# Fitting an antibody to the charged helices of an archaeal Roadblock protein

How does an antibody grip a surface where positive charges, negative charges and greasy side chains sit side by side? Covering hydrophobic groups is usually rewarding, but burying a charge costs water contacts that the binder must replace. Our target, a Roadblock/LAMTOR2 domain-containing protein from Archaea, poses this problem on a largely helical face.

The target sequence is: MRGEIVSEIASVEGVLWSAITSNEGFVEEVRGAPAKFLESTASLLPTMIESVGPILSNVNLGEQNMVTIIGENGSIAISRINLQYSLVTQMDEGANLGLIRRFMSESVDRLRPIMN

The starting antibody Fv is: VH: QVQLQQSDAELVKPGASVKISCKASGYSFYSDEIHWVKQKPEQGLEWIGYILSVDGFIKYNEKFKGKATLTADKSSSTAYMQLNSLTSEDSAVYFCKMFPPQYWGQGTTLTVSS VL: DIVMTQSQKFMSTSLGNRVSVTCKASQNVRFMFAWFQQKPGQSPKTLIYSIDLRASGVPDRFTGSGSGTDFTLTINNVQSEDLAEYFCQQGFNDPFTFGGGTKLEIK

Here is the predicted structure of the unmutated complex.
């Protein structure tokens, strides 16, 4: 179940929330708290995709896989599930970024067969 | 396809240091976590640590702090593990492993002999 | 440290049979769990990751199952090339510990 996969990510120490979003900016699943930053993050996803894609193509990096945005107080990671959906996780500054990256990568592999 | 090619077997004396390399094949970006694993005959597998090649972040198994030093050279797509103050207990096969995706190098046999 | 226990050190079976290798984690490792195959004289090879996801190029006669703390690798229609040692590993909390291994013999 996709909700269980998102819940497992959200249960990791340092994760504030995790969500499945459409690449058009709509939230499909969300777990954790506080979720109120989710909508502002999701609404920017189409713009990010439009901007990042050409950059990757211009430097021969292939398709967008994961974008990590590191701020002073934490990070947001955005992982592509498929053409229609992305997995988004916000974490605080104490989170283990390596673990979260690995967890999201495997979660995307689990989600892709069940997302259409 | 990503392949991990490790340096050749080493025969060294106690007290010396050795540097084992792990080169990712060649022309595309790949996952930047390179893990190192020790295998002694009949003693199983032990995780040593990993390095994130993108920014050089390193995490060690506490057991190997001071024994192992991990580095990476992004321009050559090569990770390195240096083992210091070698004793006979360091004789083992050492593997590098990439994650994600999970690929293993062929292993480097280290023999510490007086 | 999370202890990964493979209670059977040795298993013996015949060609074409079904065999199951088990692994137990001392703590919930979520789905950060993998199986590796190591043939004599070779490096380990990833078979299964994320509990039940088959790595690229691995035959579908290898399947993973389980949850949280109890995991099983099932090999259907055992072939002669399946002679190997099988290790589990958790990837949830460092140090990322391995099970002690299960050696599969055929005959």
């Amino acid at each position: 179940m996709r909700g269980e996969i998102v819940s497992e990510i959200a249960s990791v120490e340092g994760v504030l929330w995790s969500a499945i979003t459409s690449n058009e900016g709509f939230v499909e699943e969300v777990r954790g708290a506080p979720a109120k930053f989710l909508e502002s993050t999701a609404s920017l996803l189409p713009t990010m995709i439009e901007s990042v894609g050409p950059i990757l193509s211009n430097v021969n990096l292939g398709e967008q896989n994961m974008v990590t945005i590191i701020g002073e107080n934490g990070s947001i990671a955005i992982s592509r599930i498929n053409l229609q959906y992305s997995l988004v996780t916000q974490m605080d500054e104490g989170a283990n970024l390596g673990l979260i990256r690995r967890f999201m990568s495997e979660s995307v592999d689990r989600l892709r067969p069940i997302m259409n | 396809q990503v392949q991990l090619q490790q340096s050749d077997a080493e025969l060294v004396k106690p007290g010396a240091s050795v540097k084992i390399s792990c080169k990712a094949s060649g022309y595309s970006f790949y996952s930047d976590e390179i893990h190192w694993v020790k295998q002694k005959p009949e003693q199983g597998l032990e995780w040593i640590g990993y390095i994130l090649s993108v920014d050089g972040f390193i995490k060690y198994n506490e057991k190997f702090k001071g024994k192992a030093t991990l580095t990476a050279d992004k321009s050559s797509s090569t990770a390195y593990m240096q083992l210091n103050s070698l004793t006979s207990e360091d004789s083992a096969v050492y593997f590098c492993k990439m994650f994600p995706p999970q690929y293993w190098g062929q292993g480097t046999t280290l023999t510490v002999s007086s | 440290d999370i202890v990964m226990t493979q209670s059977q050190k040795f298993m013996s079976t015949s060609l074409g049979n079904r065999v199951s290798v088990t692994c137990k984690a001392s703590q919930n490792v979520r789905f950060m769990f993998a199986w590796f195959q190591q043939k004599p004289g070779q490096s380990p090879k990833t078979l299964i990751y994320s509990i039940d996801l088959r790595a690229s190029g691995v035959p579908d006669r290898f399947t993973g199952s389980g949850s949280g703390t109890d995991f099983t690798l099932t090999i259907n229609n055992v072939q002669s090339e399946d002679l190997a040692e099988y290790f589990c590993q958790q990837g949830f909390n460092d140090p990322f510990t391995f099970g002690g291994g299960t050696k599969l013999e055929i005959k």

Residues marked H: and L: belong to the antibody's heavy and light chains, and unprefixed residues belong to the target. Numbering runs sequentially along each chain. Every structure and every change in binding here is computed, and none is confirmed by measurement.

The site centers on a helix displaying Arg101, Arg102, Glu106, Asp109 and Arg110 alongside hydrophobic Leu99 and Phe103, with Glu8 on another helix nearby. Each mutant is built from the best design so far and compared with it.

## 1. Heavy position 102

Should we expect H: glutamine 102 to isoleucine to be a downgrade? Yes, predicted binding is weaker.

H:Gln102, in CDR-H3, only grazes Glu106, and the mutant yields no reliable pose. A branched hydrocarbon may suit the edge of a carboxylate less well than an amide does, but so faint a contact explains little. We keep glutamine.

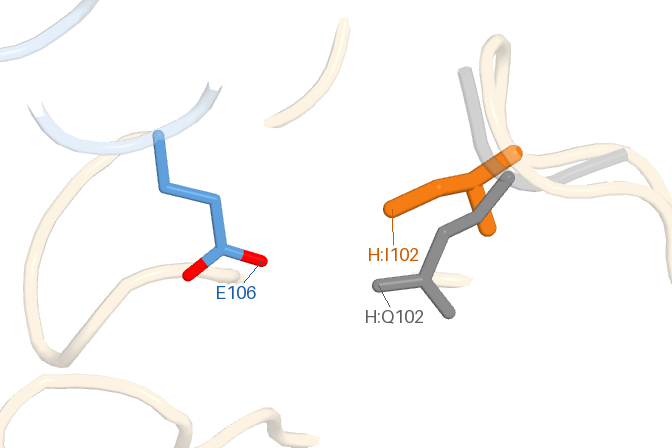
H: glutamine 102 to isoleucine is shown with Glu106, with the old side chain gray, the new one orange and the target blue. Each close-up shows one of several predicted models, with close polar atoms joined by dashes; the description keeps to bonds found in a majority of the models.

## 2. Heavy position 33 and light position 31

What is the verdict on H: glutamate 33 to glycine together with L: phenylalanine 31 to tyrosine? It is very unfavorable, with far weaker predicted binding.

H:Glu33, in CDR-H1, packs against Arg102 and forms a salt bridge with it. L:Phe31, in CDR-L1, lies against Ile5, Glu8, Phe103 and Arg110. The mutant cannot be placed with confidence. Deleting a charge partner could be costly, as could pushing a hydroxyl into a packed space, and we cannot divide the blame. Neither substitution is kept.

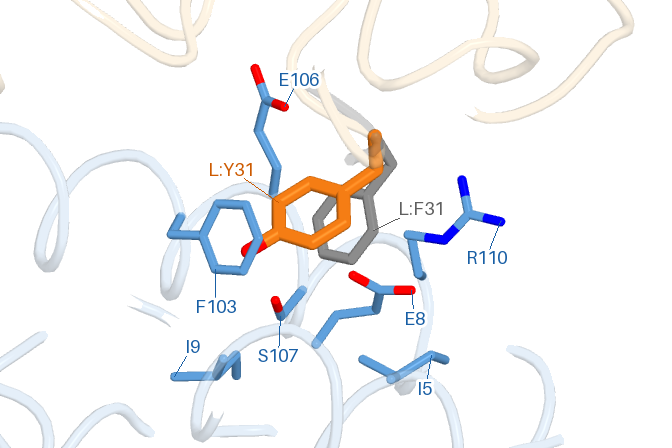
L: phenylalanine 31 to tyrosine is laid onto the earlier pose, with Ile5, Glu8, Ile9, Phe103, Glu106, Ser107 and Arg110.

## 3. Light position 32

Does L: methionine 32 to leucine outperform the best design so far? Yes, it is predicted to bind better.

In CDR-L1, L:Met32 rests on Arg102, Phe103 and Glu106. Leucine holds Phe103 and Glu106 but lets go of Arg102, so added contact is not the explanation. Leucine has fewer rotatable bonds and perhaps pays less to settle into place. We carry it forward.

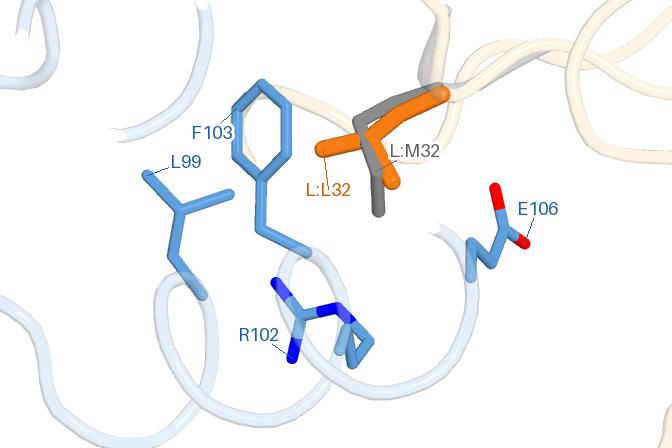
L: methionine 32 to leucine is shown with Leu99, Arg102, Phe103 and Glu106.

## 4. Light position 31

How does L: phenylalanine 31 to isoleucine look? It looks promising, as predicted binding improves.

Isoleucine gives up the ring's contacts with Ile5 and Glu8 while staying against Phe103, Glu106, Ser107 and Arg110. Next door, L:Leu32 now reaches Arg102, although L:Phe92 slips off Phe103. A compact hydrophobic group may let this loop sit more comfortably on the main helix. Isoleucine joins the design.

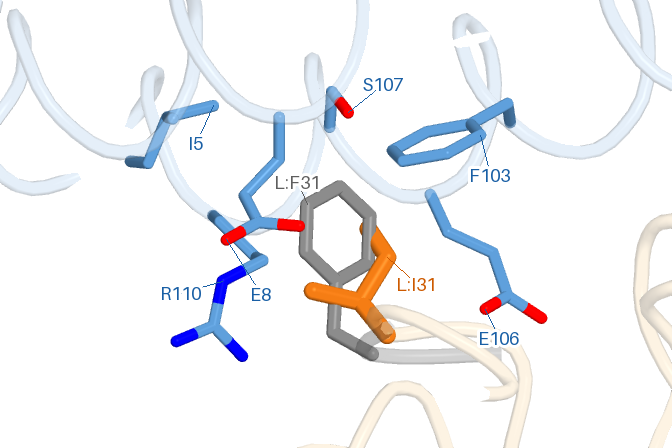
L: phenylalanine 31 to isoleucine is shown with Ile5, Glu8, Phe103, Glu106, Ser107 and Arg110.

## 5. Light position 30

Is L: arginine 30 to glycine a step down? Yes, and the predicted loss is large.

This CDR-L1 arginine forms a salt bridge with Glu8, hydrogen-bonds to Ser11 and packs against Phe103. Glycine merely brushes Glu8 and Phe103, and renewed contact between L:Phe92 and Phe103 does not compensate. Charge, packing and some backbone restraint vanish together, so this mutant cannot tell us which matters most. Arginine stays.

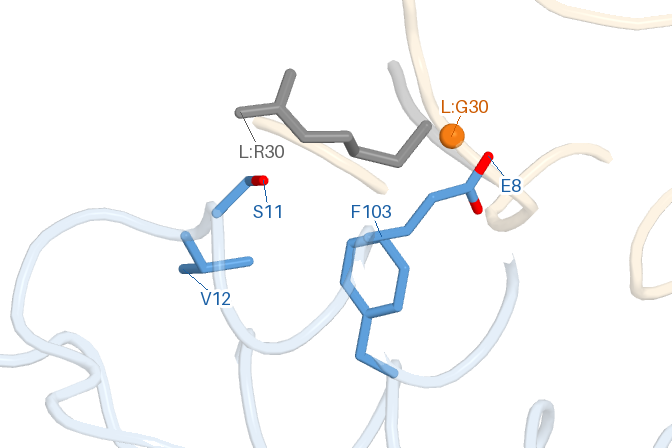
L: arginine 30 to glycine is shown with Glu8, Ser11, Val12 and Phe103.

## 6. Heavy position 50

What is the verdict on H: tyrosine 50 to lysine? Predicted binding shows no real change.

H:Tyr50, in CDR-H2, hardly meets Arg102. Lysine puts a positive charge near that arginine, which ought to be unwelcome, but H:Pro100 gains packing on Arg102 and L:Phe92 on Phe103. These effects may cancel, or the position may simply bear little load. Lysine is not adopted.

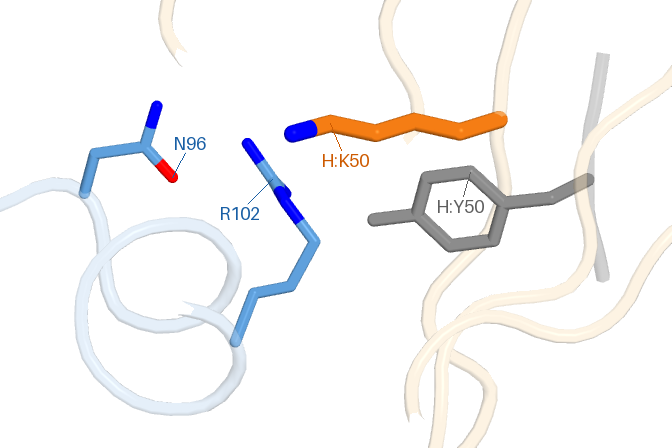
H: tyrosine 50 to lysine is shown with Asn96 and Arg102.

## 7. Light positions 31 and 53

Does L: isoleucine 31 to glutamine, paired with L: leucine 53 to phenylalanine, beat the best design so far? No, the pair is predicted to underperform.

Glutamine keeps Phe103 and gains packing and a hydrogen bond with Glu8, but leaves Glu106, Ser107 and Arg110. In CDR-L2, phenylalanine covers Asp109 and Arg110 as leucine does. Nearby, L:Ser50 loses its Glu106 packing and its backbone hydrogen bond to Arg110, while L:Leu32 trades Arg102 for Leu99.

New contacts, including a hydrogen bond from H:Gln102 to Glu106, apparently fail to repay this loosened hold on the main helix. Either substitution could be responsible, and both are dropped.

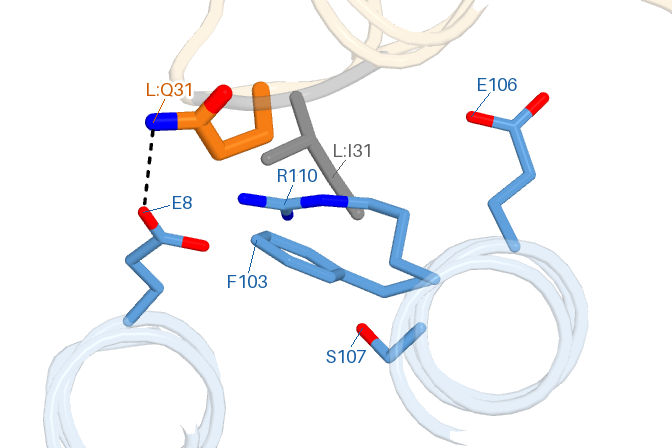
L: isoleucine 31 to glutamine is shown with Glu8, Phe103, Glu106, Ser107 and Arg110.

## 8. Heavy position 32 and light position 96

How does H: aspartate 32 to glutamate look alongside L: phenylalanine 96 to glutamate? It looks poor, since predicted binding deteriorates.

H:Asp32, in CDR-H1, is only just touching Arg101 at this stage, and glutamate finds no lasting contact. In CDR-L3, L:Glu96 replaces aromatic packing on Arg102 with a salt bridge. Meanwhile H:Pro100 leaves Ser105 and L:Leu32 leaves Arg102, though L:Phe92 reaches Phe103.

Arg102 already has H:Glu33 as a partner, so another acid may not repay the cost of shedding its water. The paired change leaves that unproven, and we keep neither.

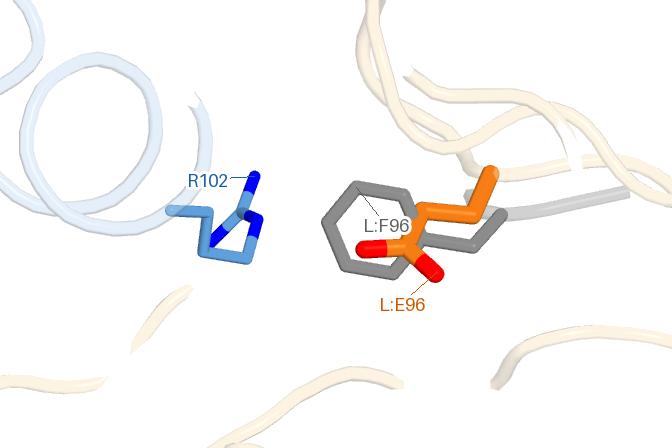
L: phenylalanine 96 to glutamate is shown with Arg102.

## 9. Heavy position 31 and light position 32

Should H: serine 31 to glycine with L: leucine 32 to isoleucine count as a downgrade? Yes, the mutant is expected to bind more weakly.

H:Ser31, in CDR-H1, makes a backbone hydrogen bond to Arg101 that glycine does not maintain. L:Ile32 keeps Phe103 but loses Arg102 and Glu106. Isoleucine branches closer to the backbone than leucine and may fit this space less well, although a more flexible heavy loop could also explain the result. Both are set aside.

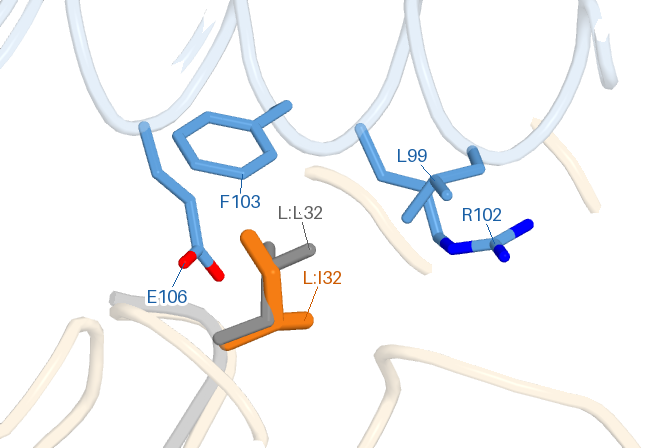
L: leucine 32 to isoleucine is shown with Leu99, Arg102, Phe103 and Glu106.

## 10. Heavy position 99

What is the verdict on H: phenylalanine 99 to asparagine? It is unfavorable, with weaker predicted binding.

This CDR-H3 ring lies against both Arg102 and Glu106. Asparagine makes only glancing contact with Arg102, and L:Leu32 loses that residue too. Charged side chains have hydrocarbon stems, and a broad ring probably covers them better than a short amide can. Phenylalanine remains.

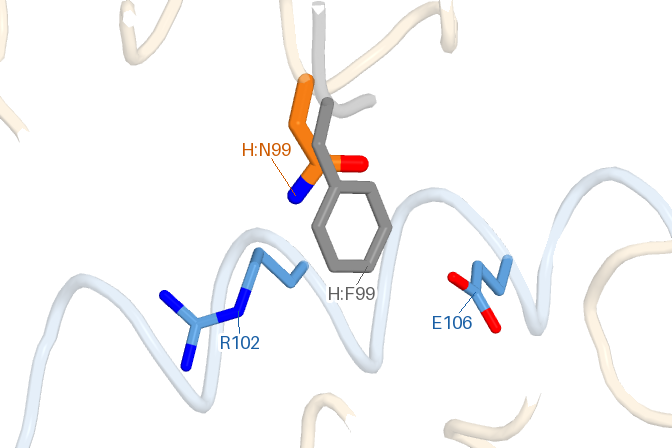
H: phenylalanine 99 to asparagine is shown with Arg102 and Glu106.

## 11. Light position 50

Does L: serine 50 to aspartate outperform the best design so far? No, it falls far behind in predicted binding.

L:Ser50, in CDR-L2, nestles against Glu106 and Arg110, hydrogen-bonding to the arginine through both side chain and backbone. The mutant has no trustworthy pose. Aspartate might attract Arg110, but it would also crowd a negative charge against Glu106, with L:Asp52 already nearby. That is a plausible cause, and we keep serine.

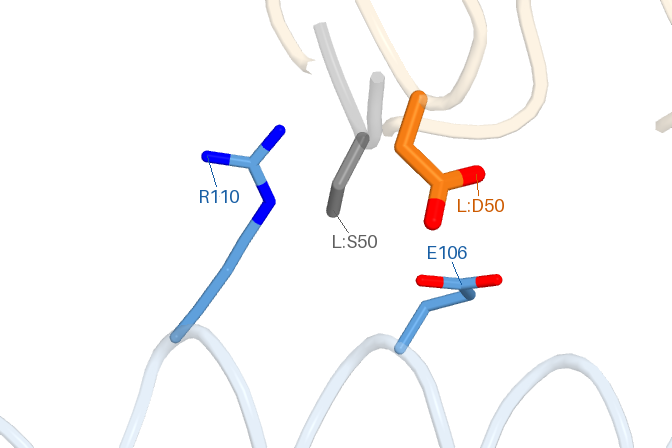
L: serine 50 to aspartate is shown with Glu106 and Arg110.

## 12. Heavy position 99 and light position 30

How does H: phenylalanine 99 to tyrosine look with L: arginine 30 to leucine? It looks unremarkable, with predicted binding about the same.

Tyrosine stays against Arg102 and hydrogen-bonds to Glu106. L:Leu30 gives up the polar links to Glu8 and Ser11 but, unlike glycine, preserves packing on Phe103. L:Leu32 also picks up Leu99. A gain at one position may offset a loss at the other, or covering Phe103 may be much of the arginine's job. The pair is not carried forward.

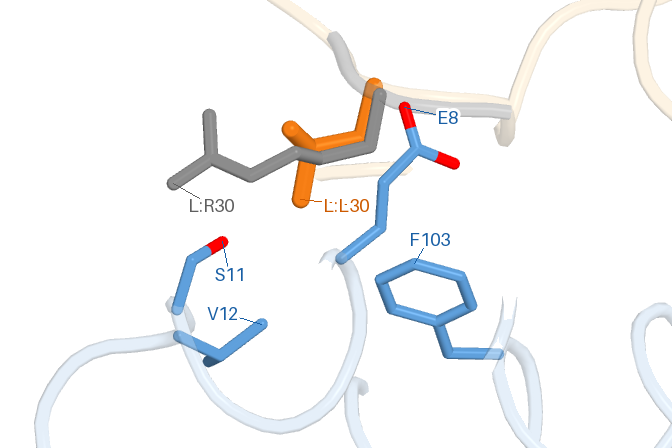
L: arginine 30 to leucine is shown with Glu8, Ser11, Val12 and Phe103.

## 13. Heavy position 99 and light position 91

Is H: phenylalanine 99 to tyrosine with L: glycine 91 to threonine a downgrade? No, it is a predicted upgrade.

Tyrosine again combines packing on Arg102 with a hydrogen bond to Glu106, this time with L:Arg30 in place. In CDR-L3, threonine preserves glycine's backbone hydrogen bond to Arg102 and may steady the loop. Neither substitution is tested alone, so the credit belongs to the pair, and both go forward.

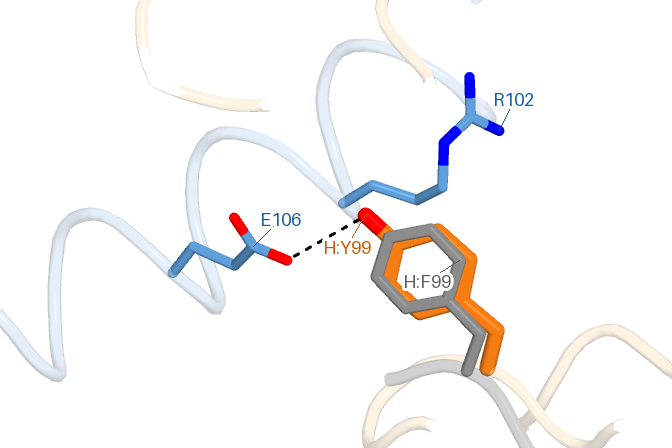
H: phenylalanine 99 to tyrosine is shown with Arg102 and Glu106.

## 14. Light position 53

What is the verdict on L: leucine 53 to glutamine? It is strongly unfavorable, with much weaker predicted binding.

Leucine lies across Asp109 and Arg110, whereas glutamine retains only Arg110. L:Ser50 also shifts, exchanging packing on Glu106 for a hydrogen bond and losing its side-chain bond to Arg110. Despite the surrounding charges, hydrophobic cover here seems to support the neighboring polar contacts. Leucine stays.

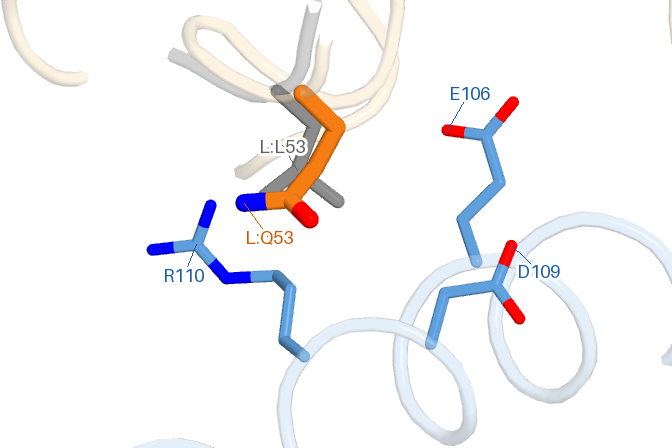
L: leucine 53 to glutamine is shown with Glu106, Asp109 and Arg110.

## 15. Heavy positions 50 and 57

Does H: tyrosine 50 to asparagine with H: phenylalanine 57 to glutamate outperform the best design so far? Yes, predicted binding is stronger.

Neither CDR-H2 position does much directly. Tyrosine skims Gly98 and Arg102, asparagine skims only Arg102, and position 57 has no persistent contact in either form. Elsewhere, H:Leu52 settles on Gly98, H:Val54 packs against Arg101, and H:Asp32 forms a salt bridge with Arg101. The hydrogen bonds from H:Ser31 to Arg101 and from L:Arg30 to Ser11 are lost.

Removing the bulky rings may let the heavy chain seat itself better, though we cannot separate the substitutions. Both are kept.

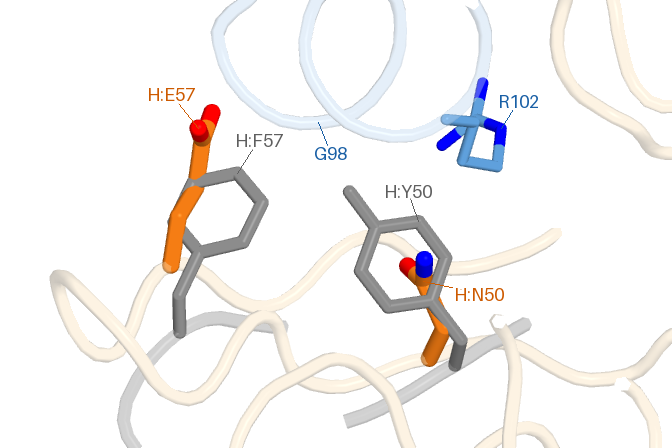
H: tyrosine 50 to asparagine and H: phenylalanine 57 to glutamate are shown with Gly98 and Arg102.

## What this target wants

The best design overall is mutant 15, which carries H:Asn50, H:Glu57, H:Tyr99, L:Ile31, L:Leu32 and L:Thr91. Its interface is modelled with confidence, and it is predicted to bind far better than the start.

Its sequence is: VH: QVQLQQSDAELVKPGASVKISCKASGYSFYSDEIHWVKQKPEQGLEWIGNILSVDGEIKYNEKFKGKATLTADKSSSTAYMQLNSLTSEDSAVYFCKMYPPQYWGQGTTLTVSS VL: DIVMTQSQKFMSTSLGNRVSVTCKASQNVRILFAWFQQKPGQSPKTLIYSIDLRASGVPDRFTGSGSGTDFTLTINNVQSEDLAEYFCQQTFNDPFTFGGGTKLEIK

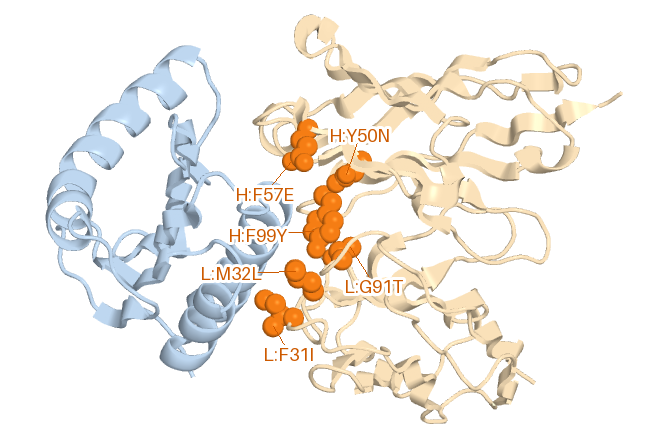
The whole final complex shows the target in pale blue, the binder in pale orange and the side chains that differ from the start as orange spheres.

The predictions favor hydrophobic cover along the main helix, even over its charged residues. That means isoleucine at L:31 and leucine at L:32 around Phe103 and Glu106, leucine at L:53 over Asp109 and Arg110, and an aromatic ring at H:99 against Arg102. L:30 appears to need a side chain that reaches Phe103, with arginine also pairing with Glu8.

Around this packing, the favored model matches Arg101 with H:Asp32, Arg102 with H:Glu33 and L:Phe96, Glu106 with H:Tyr99, Asp109 with framework L:Tyr49, and Arg110 with L:Asp52 and small, neutral L:Ser50. Some of these pairings are never tested individually, and the gains involving H:Tyr99, L:Thr91, H:Asn50 and H:Glu57 come only in pairs.

The predictions argue against glycine at L:30, an acid at L:50, isoleucine at H:102, and amides at H:99 or L:53. On this surface, they give little reason to trade good packing for a new hydrogen bond or salt bridge.